Side-chain changes in a nanobody against 4-oxalocrotonate tautomerase

The target is bacterial 4-oxalocrotonate tautomerase: MAQVKIYGIDTHLDLIKEQLSDVIHDCVVEALQFPEDKKFHRFFPMKKENMFYPENRSQAYTIIEIMMMEGRTVQTKKRLIQLLFERIRKELRIQAIDIEIVMQEAPAYQFGFRGMAGDEMLLDYKVVI

The starting nanobody, numbered sequentially along its chain, is: QVQLVESGGGLVQAGGSLRLSCAASGRYFSKYGVGWFRQAPGKEREIVGAITANGRSTYYADSVRGRVTISRDYAQNTVYLQMNSLKPEDTAVYYCAAFNDVYQEILTDPSEYSYWGQGTQVTVSS

Computed backbone of the complex, before any changes:
Amino acid sequence: MAQVKIYGIDTHLDLIKEQLSDVIHDCVVEALQFPEDKKFHRFFPMKKENMFYPENRSQAYTIIEIMMMEGRTVQTKKRLIQLLFERIRKELRIQAIDIEIVMQEAPAYQFGFRGMAGDEMLLDYKVVI
Amino acid sequence: QVQLVESGGGLVQAGGSLRLSCAASGRYFSKYGVGWFRQAPGKEREIVGAITANGRSTYYADSVRGRVTISRDYAQNTVYLQMNSLKPEDTAVYYCAAFNDVYQEILTDPSEYSYWGQGTQVTVSS
């Protein structure tokens, strides 16, 4: 449904990953009206020497990749991005310059979970809503 | 997000004692450093003292050193400011504030704190 990968420098990311996971999920739930119990996060702490980025980033440099089914409006997706920047800065003191967000979407049939293609589950949903 | 509520303020005679409480709601309060600040009428908000997230380091401003103690109760998500030997010049609104304390730091600048309570009045009479 929403699959999230989080990359950062190990000496910083390892200290904050549980809090960051909760903040990201809270933003996804709020902006996308996503179920609270469907958190799918993977953290990739990296040695600094394995990351290349501009000089104006700090040790708090963090990349968030979100893969989700298509269907939300541009406005909704931009609201998610805005909310992520605001909440991560306030709750974790990571400045906007240190956060990169990449959203990717695919049709439901390109997702597989619970033994089905994702459009097979959407066809099982009530269409009267 | 963290919400902070101060309590324990009031009117006390000089030489008396008060214990202020800063009760937190929300997740991960144990990860937050806490500062106590005060503001007297017509003055800028000033630090009183601070405690790191892990509770191992404390700071006290010179104006209160030896008269105040900060402690925290992780089970109750509460930080205390014990004030003794109170003076009329201690009269102020007292605020607790918190920040995510990744590196176990003492921060004395109010602008570094992300969350603030609404304050509790302390009045010390002669």

All structures and binding effects described here are computed predictions, not measurements.

The first variant, Y28->G/Y32->F/S114->N/Y115->F, is a poorer predicted binder than the starting sequence. In the binder's CDR1, Y28 packs against the target's Q19 and D22 and hydrogen bonds to D22, while Y32 only grazes Q19 and E91. In CDR3, S114 bonds to the backbone of target K90, and Y115 rests against that lysine. The variant has no reliable placement on the target. Glycine removes the whole side chain at 28, a plausible cost, but the four changes cannot be judged separately.

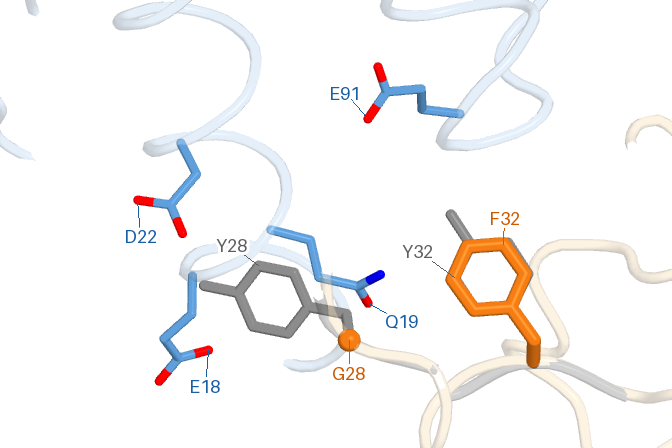
Y28->G/Y32->F laid onto the earlier pose near target E18, Q19, D22 and E91, with old side chains gray, new ones orange and target residues blue. Dashes in these pictures mark polar contacts in a single prediction; only those that persist from model to model count as bonds in the text.

N100->S/L107->G/S114->G/Y115->L is predicted to destabilize the complex greatly. All four positions lie in CDR3. The binder's N100 bonds to the backbone of target E91 and packs on L92, and its L107 brushes R93. Every replacement is smaller, and no dependable pose emerges. Thinning the loop may leave too little surface against the target, and two new glycines may make it floppier.

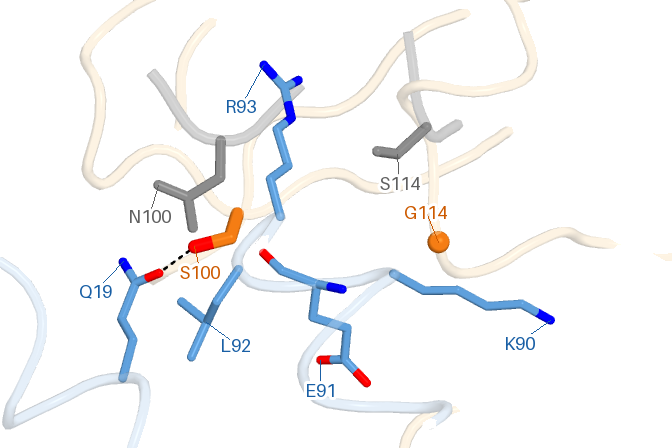
N100->S/S114->G beside target Q19, K90, E91, L92 and R93.

With K31->L/V102->H/Y103->Q/Y115->E, predicted binding is sharply diminished. Originally the binder's K31 lies against target Q19, V102 covers L15 and I16, and Y103 hydrogen bonds to Q59. The variant's position is uncertain, so its contacts cannot be read. A polar histidine may suit the greasy L15 and I16 patch poorly, and glutamate at 115 brings negative charge near target E91.

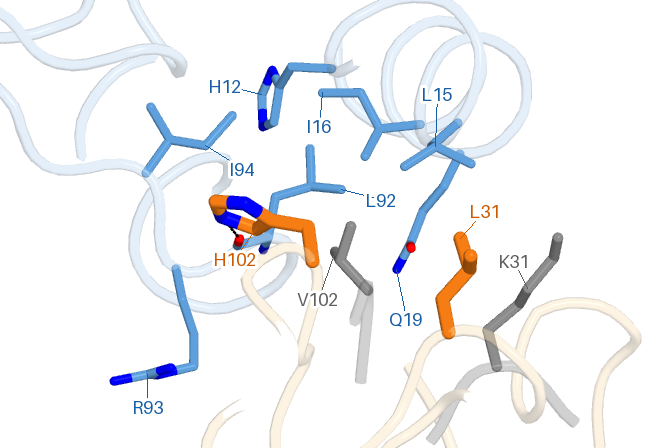
V102->H/K31->L near target H12, L15, I16, Q19 and L92.

The single change S114->L is predicted to be harmful. Leucine has no hydroxyl to offer the backbone of target K90, and the complex no longer settles into a clear arrangement. One inference is that this spot, close to the target's main chain, accommodates a bulky hydrocarbon badly.

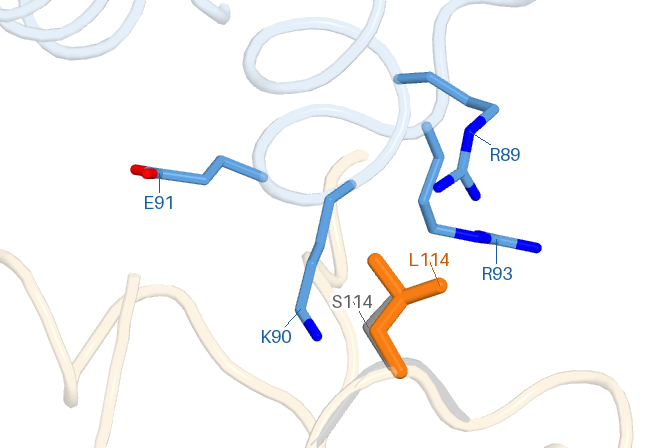
S114->L laid onto the earlier pose beside target R89, K90, E91 and R93.

S114->T leaves predicted binding about the same. Threonine packs against target K90 in place of serine's backbone hydrogen bond. Elsewhere, binder Y115 gains a bond to target E91, and binder R27 stops packing on D22. The serine bond thus seems replaceable when the side chain stays small and other contacts compensate. The starting design remains the parent sequence, the best so far and the one to which changes are made.

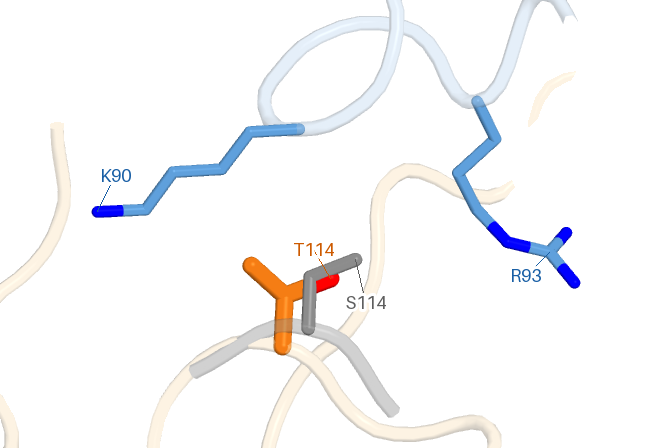
S114->T next to target K90 and R93.

The variant Y32->F/L107->K underperforms badly in silico, and its binding mode is unresolved. Both original residues touch the target only lightly, so their contacts do not explain so large a loss. Phenylalanine lacks a hydroxyl that could reach target Q19 or E91, and lysine puts positive charge near target R93. Either might matter.

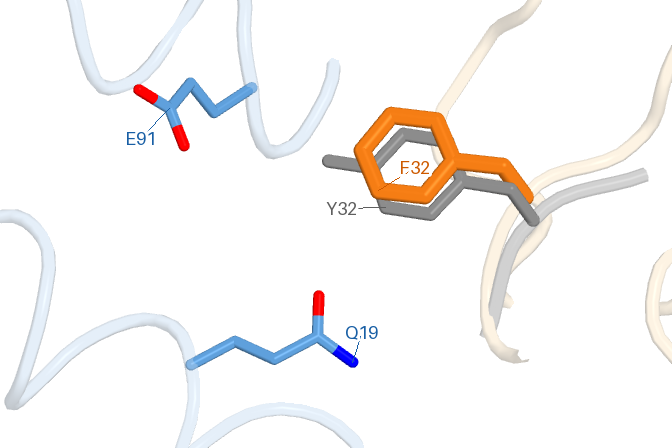
Y32->F with target Q19 and E91.

Y28->H is predicted to diminish binding. Tyrosine lays its ring over target Q19 and D22 while hydrogen bonding to the aspartate, and with histidine no trustworthy pose is found. Histidine is also aromatic and can donate a hydrogen bond, but it is shorter and may be unable to do both jobs here.

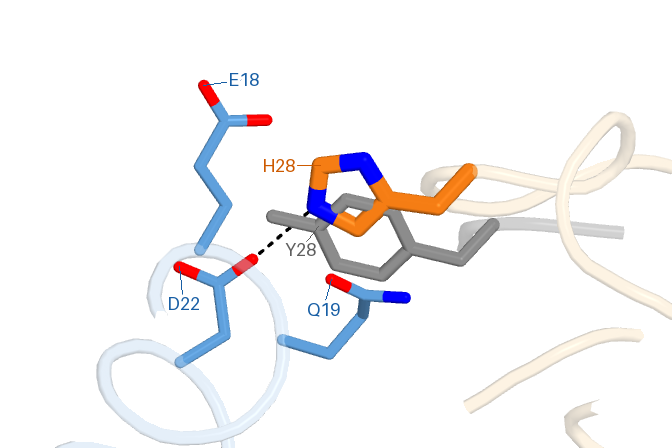
Y28->H near target E18, Q19 and D22.

K31->R/V102->L is predicted to stabilize the complex. Where lysine packed on target Q19, arginine forms a salt bridge with E18. Leucine keeps valine's contacts with target L15 and I16, and its extra carbon may cover them more fully. Nearby, binder Y32 gains a hydrogen bond to Q19, and binder N100 now packs on R93 and bonds to it through its own backbone, although R27 loses its packing on D22. The credit belongs to the pair, and both changes enter the parent sequence.

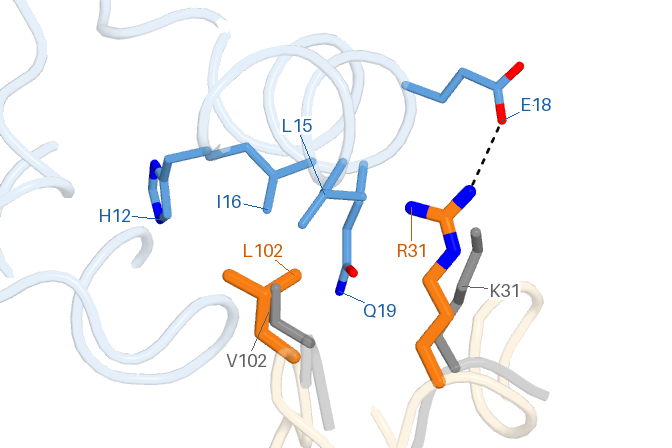
V102->L/K31->R against target H12, L15, I16, E18 and Q19.

N100->F gives a better predicted binder than this new parent. Asparagine's hydrogen bonds to target Q19 and the E91 backbone disappear. The phenyl ring instead packs against I16, E91, L92 and R93, and the binder's backbone bond to R93 survives. Since I16 and L92 are hydrophobic, burying them under a ring is probably worth more than the lost polar contacts. Binder R31 also trades its E18 salt bridge for a bond to the L15 backbone, so that bridge appears dispensable. F100 is carried forward.

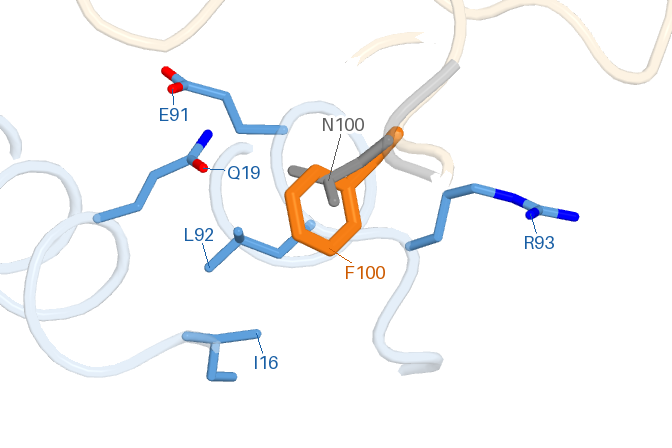
N100->F among target I16, Q19, E91, L92 and R93.

Y28->L/R31->F/F100->I/E105->D is predicted to be very harmful, and the nanobody cannot be placed with confidence. Leucine cannot make the parent's Y28 bonds to target D22 and the E18 backbone, nor can phenylalanine replace the R31 side chain as a hydrogen bond donor. Isoleucine offers less surface at 100, and aspartate shortens the side chain that forms a salt bridge from 105 to target R93. Any of these could contribute.

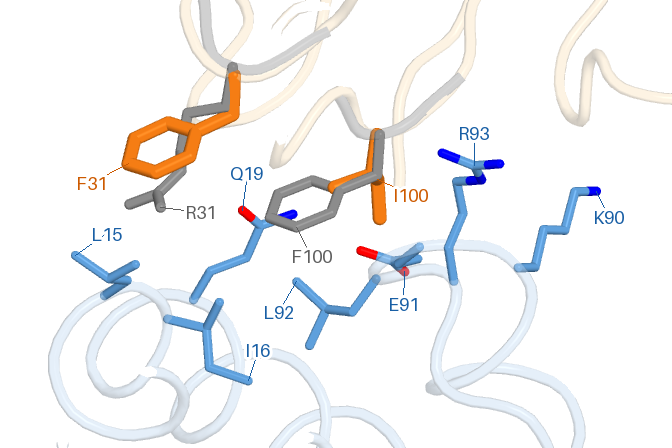
F100->I/R31->F laid onto the earlier pose near target L15, I16, Q19, E91, L92 and R93.

In silico, R31->W/Y115->W falls far below the parent sequence. Large, rigid indoles replace the flexible arginine that reaches the target's L15 backbone and the tyrosine that leans on K90. Crowding at either site is a reasonable guess, but there is no credible pose in which to check it.

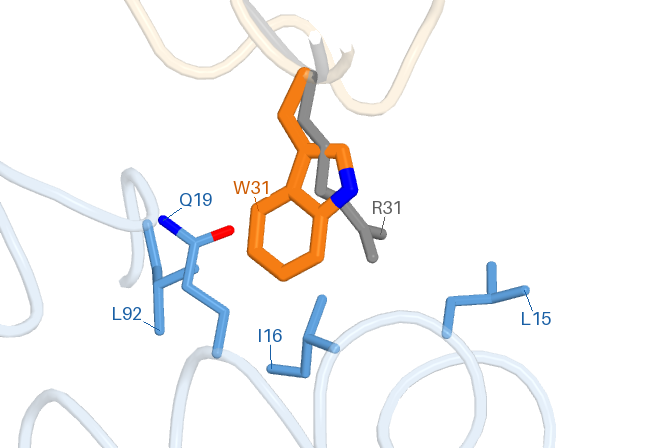
R31->W laid onto the earlier pose by target L15, I16, Q19 and L92.

R27->Y/Y32->L/S114->Y/Y115->A is a much poorer predicted binder, with no well-defined complex. It removes the charge behind the binder's R27 salt bridge to target D22, and the Y32 hydroxyl available to bond with Q19 and the E91 backbone. Beside target K90, it puts a large residue at 114 and a tiny one at 115, reversing the parent's arrangement. The bulk at 114 recalls S114->L, though it may be only part of the cause.

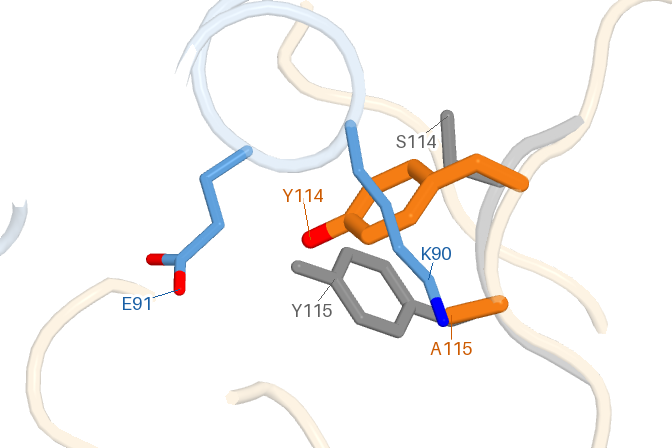
S114->Y/Y115->A laid onto the earlier pose beside target K90 and E91.

Y28->E/Y32->F/F99->Y/L102->N is predicted to weaken binding severely, and the nanobody shifts on the target. E28 packs on target L15 instead of engaging E18, Q19 and D22, perhaps repelled by the acids. F32 makes no lasting contact, and Y99 only skims R93, on which F99 packed. N102 leaves L15 and I16, touching target A60 and bonding to H12 and the backbones of L92 and R93. The binder also loses its R27 salt bridge to D22 and its Q1 bond to E91. New hydrogen bonds evidently need not make up for the contacts they displace.

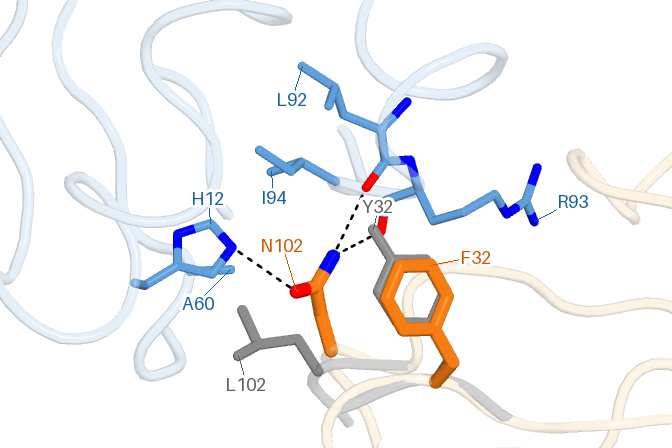
L102->N/Y32->F, with the old binder laid onto the new pose, near target H12, A60, L92, R93 and I94.

R56->D is predicted to be harmless, with no clear benefit. Neither arginine nor aspartate at this CDR2 position holds a steady contact with the target, which probably explains why reversing the charge matters so little. The parent sequence keeps R56.

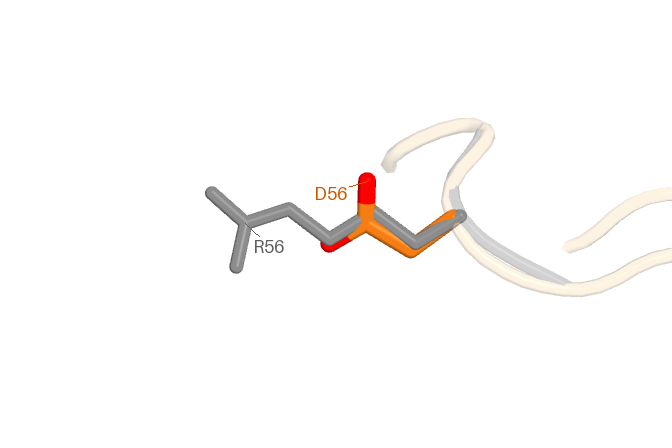
R56->D, with no target residue close enough to be drawn.

The combination R56->D/F99->Y/T108->V/Y115->F is predicted to boost binding. Binder positions 56 and 108 have no stable target contact before or after, and Y99 has only a faint one with R93. F115 packs on both K90 and E91 of the target, where tyrosine packed on K90 alone. Binder R31 gains a hydrogen bond to Q19, while E105 loses its salt bridge to R93. The broader packing at 115 is a possible explanation, but it is not isolated, and both Y115->F and F99->Y also occur in poorer variants. All four changes join the parent sequence.

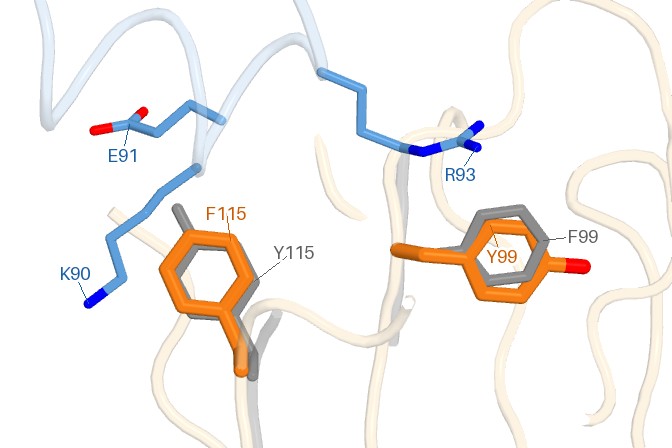
Y115->F/F99->Y alongside target K90, E91 and R93.

Y28->N/F100->L/L107->Q/F115->S is predicted to destabilize the complex heavily. It strips out the rings that the binder lays on target Q19 and D22, on I16 and L92, and on K90 and E91. It also makes residue 107, at the fringe near R93, polar. No convincing pose remains, which is consistent with smaller side chains failing to cover these surfaces.

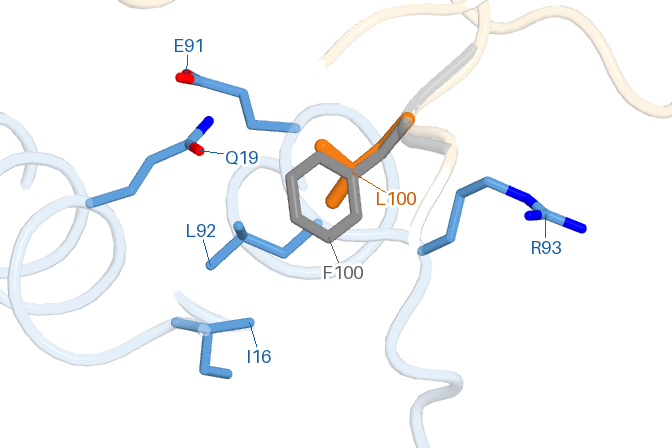
F100->L laid onto the earlier pose among target I16, Q19, E91, L92 and R93.

Y28->R underperforms by a wide margin in silico. Arginine forms salt bridges with target E18 and D22 and packs on E18 and Q19, but tyrosine's packing on D22 and bond to the E18 backbone are gone. Binder R31 loses its bond to Q19 and F100 loses its contact with E91, while F100 gains packing on Q19 and R27 on D22. The contacts alone hardly explain so large a drop. Taken with the histidine result, it suggests that tyrosine's particular shape and hydroxyl matter more than complementary charge.

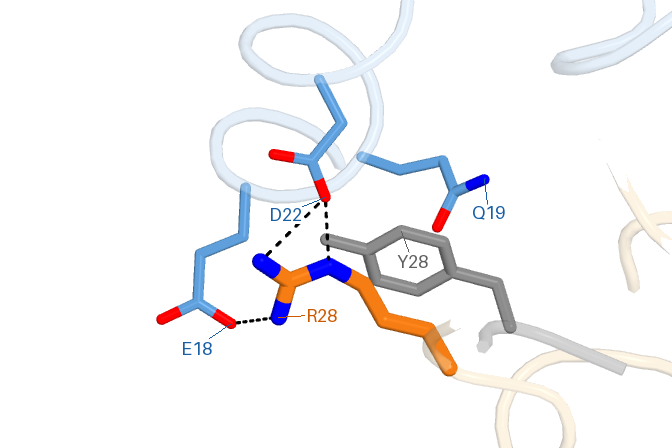
Y28->R facing target E18, Q19 and D22.

Y28->T/F100->L is a far poorer predicted binder. Threonine holds no steady target contact, and leucine touches only Q19, giving up the ring's contacts with I16, E91, L92 and R93. The losses spread to unchanged binder residues: Y32 no longer bonds to Q19 or the E91 backbone, and L102 comes off L15. One or both rings therefore seem to help seat their neighbors.

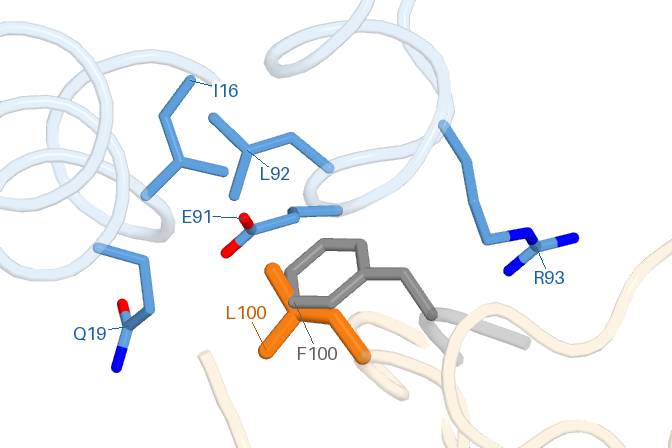
F100->L near target I16, Q19, E91, L92 and R93.

The best design overall carries K31->R/R56->D/F99->Y/N100->F/V102->L/T108->V/Y115->F. It is a far better predicted binder than the start, and its interface is modelled with confidence.

Its sequence is: QVQLVESGGGLVQAGGSLRLSCAASGRYFSRYGVGWFRQAPGKEREIVGAITANGDSTYYADSVRGRVTISRDYAQNTVYLQMNSLKPEDTAVYYCAAYFDLYQEILVDPSEYSFWGQGTQVTVSS

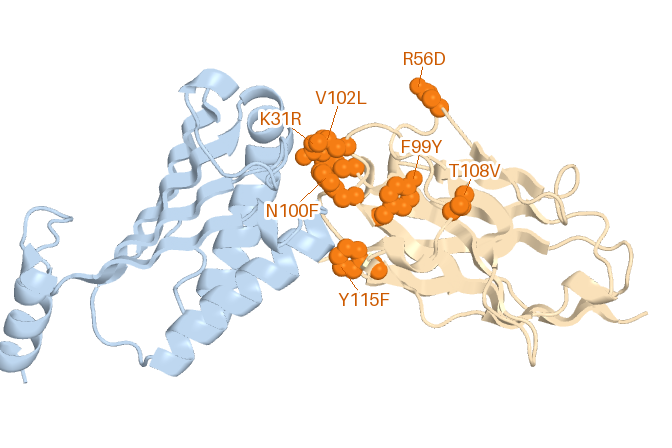
The whole final complex, with the target pale blue, the binder pale orange and side chains that differ from the start as orange spheres.

The predictions favor a binder that covers the target's helical L15, I16 and L92 with hydrophobic side chains. Phenylalanine at binder position 100 has the most direct support, and leucine at 102 sits beside it. Along the target's polar E18, Q19 and D22, they favor tyrosine at 28, where both single replacements are predicted to be harmful. It is accompanied by R27 pairing with D22, R31 bonding to Q19 and the L15 backbone, and Y32 linking Q19 to E91, although these residues are changed only in combinations.

At the target's K90 and E91, the predictions favor a small serine or threonine at 114, with a phenyl ring at 115. Binder Q1 against R87 and E91, Y103 bonded to Q59 and E112 paired with R93 complete the interface, while the charge at 56 appears to matter little. The predictions argue against bulk at 114 and against trading Y28 for salt bridges. Less directly, they also disfavor shrinking the rings at 100 and 115, dropping the hydroxyl at 32 and placing a polar residue at 102.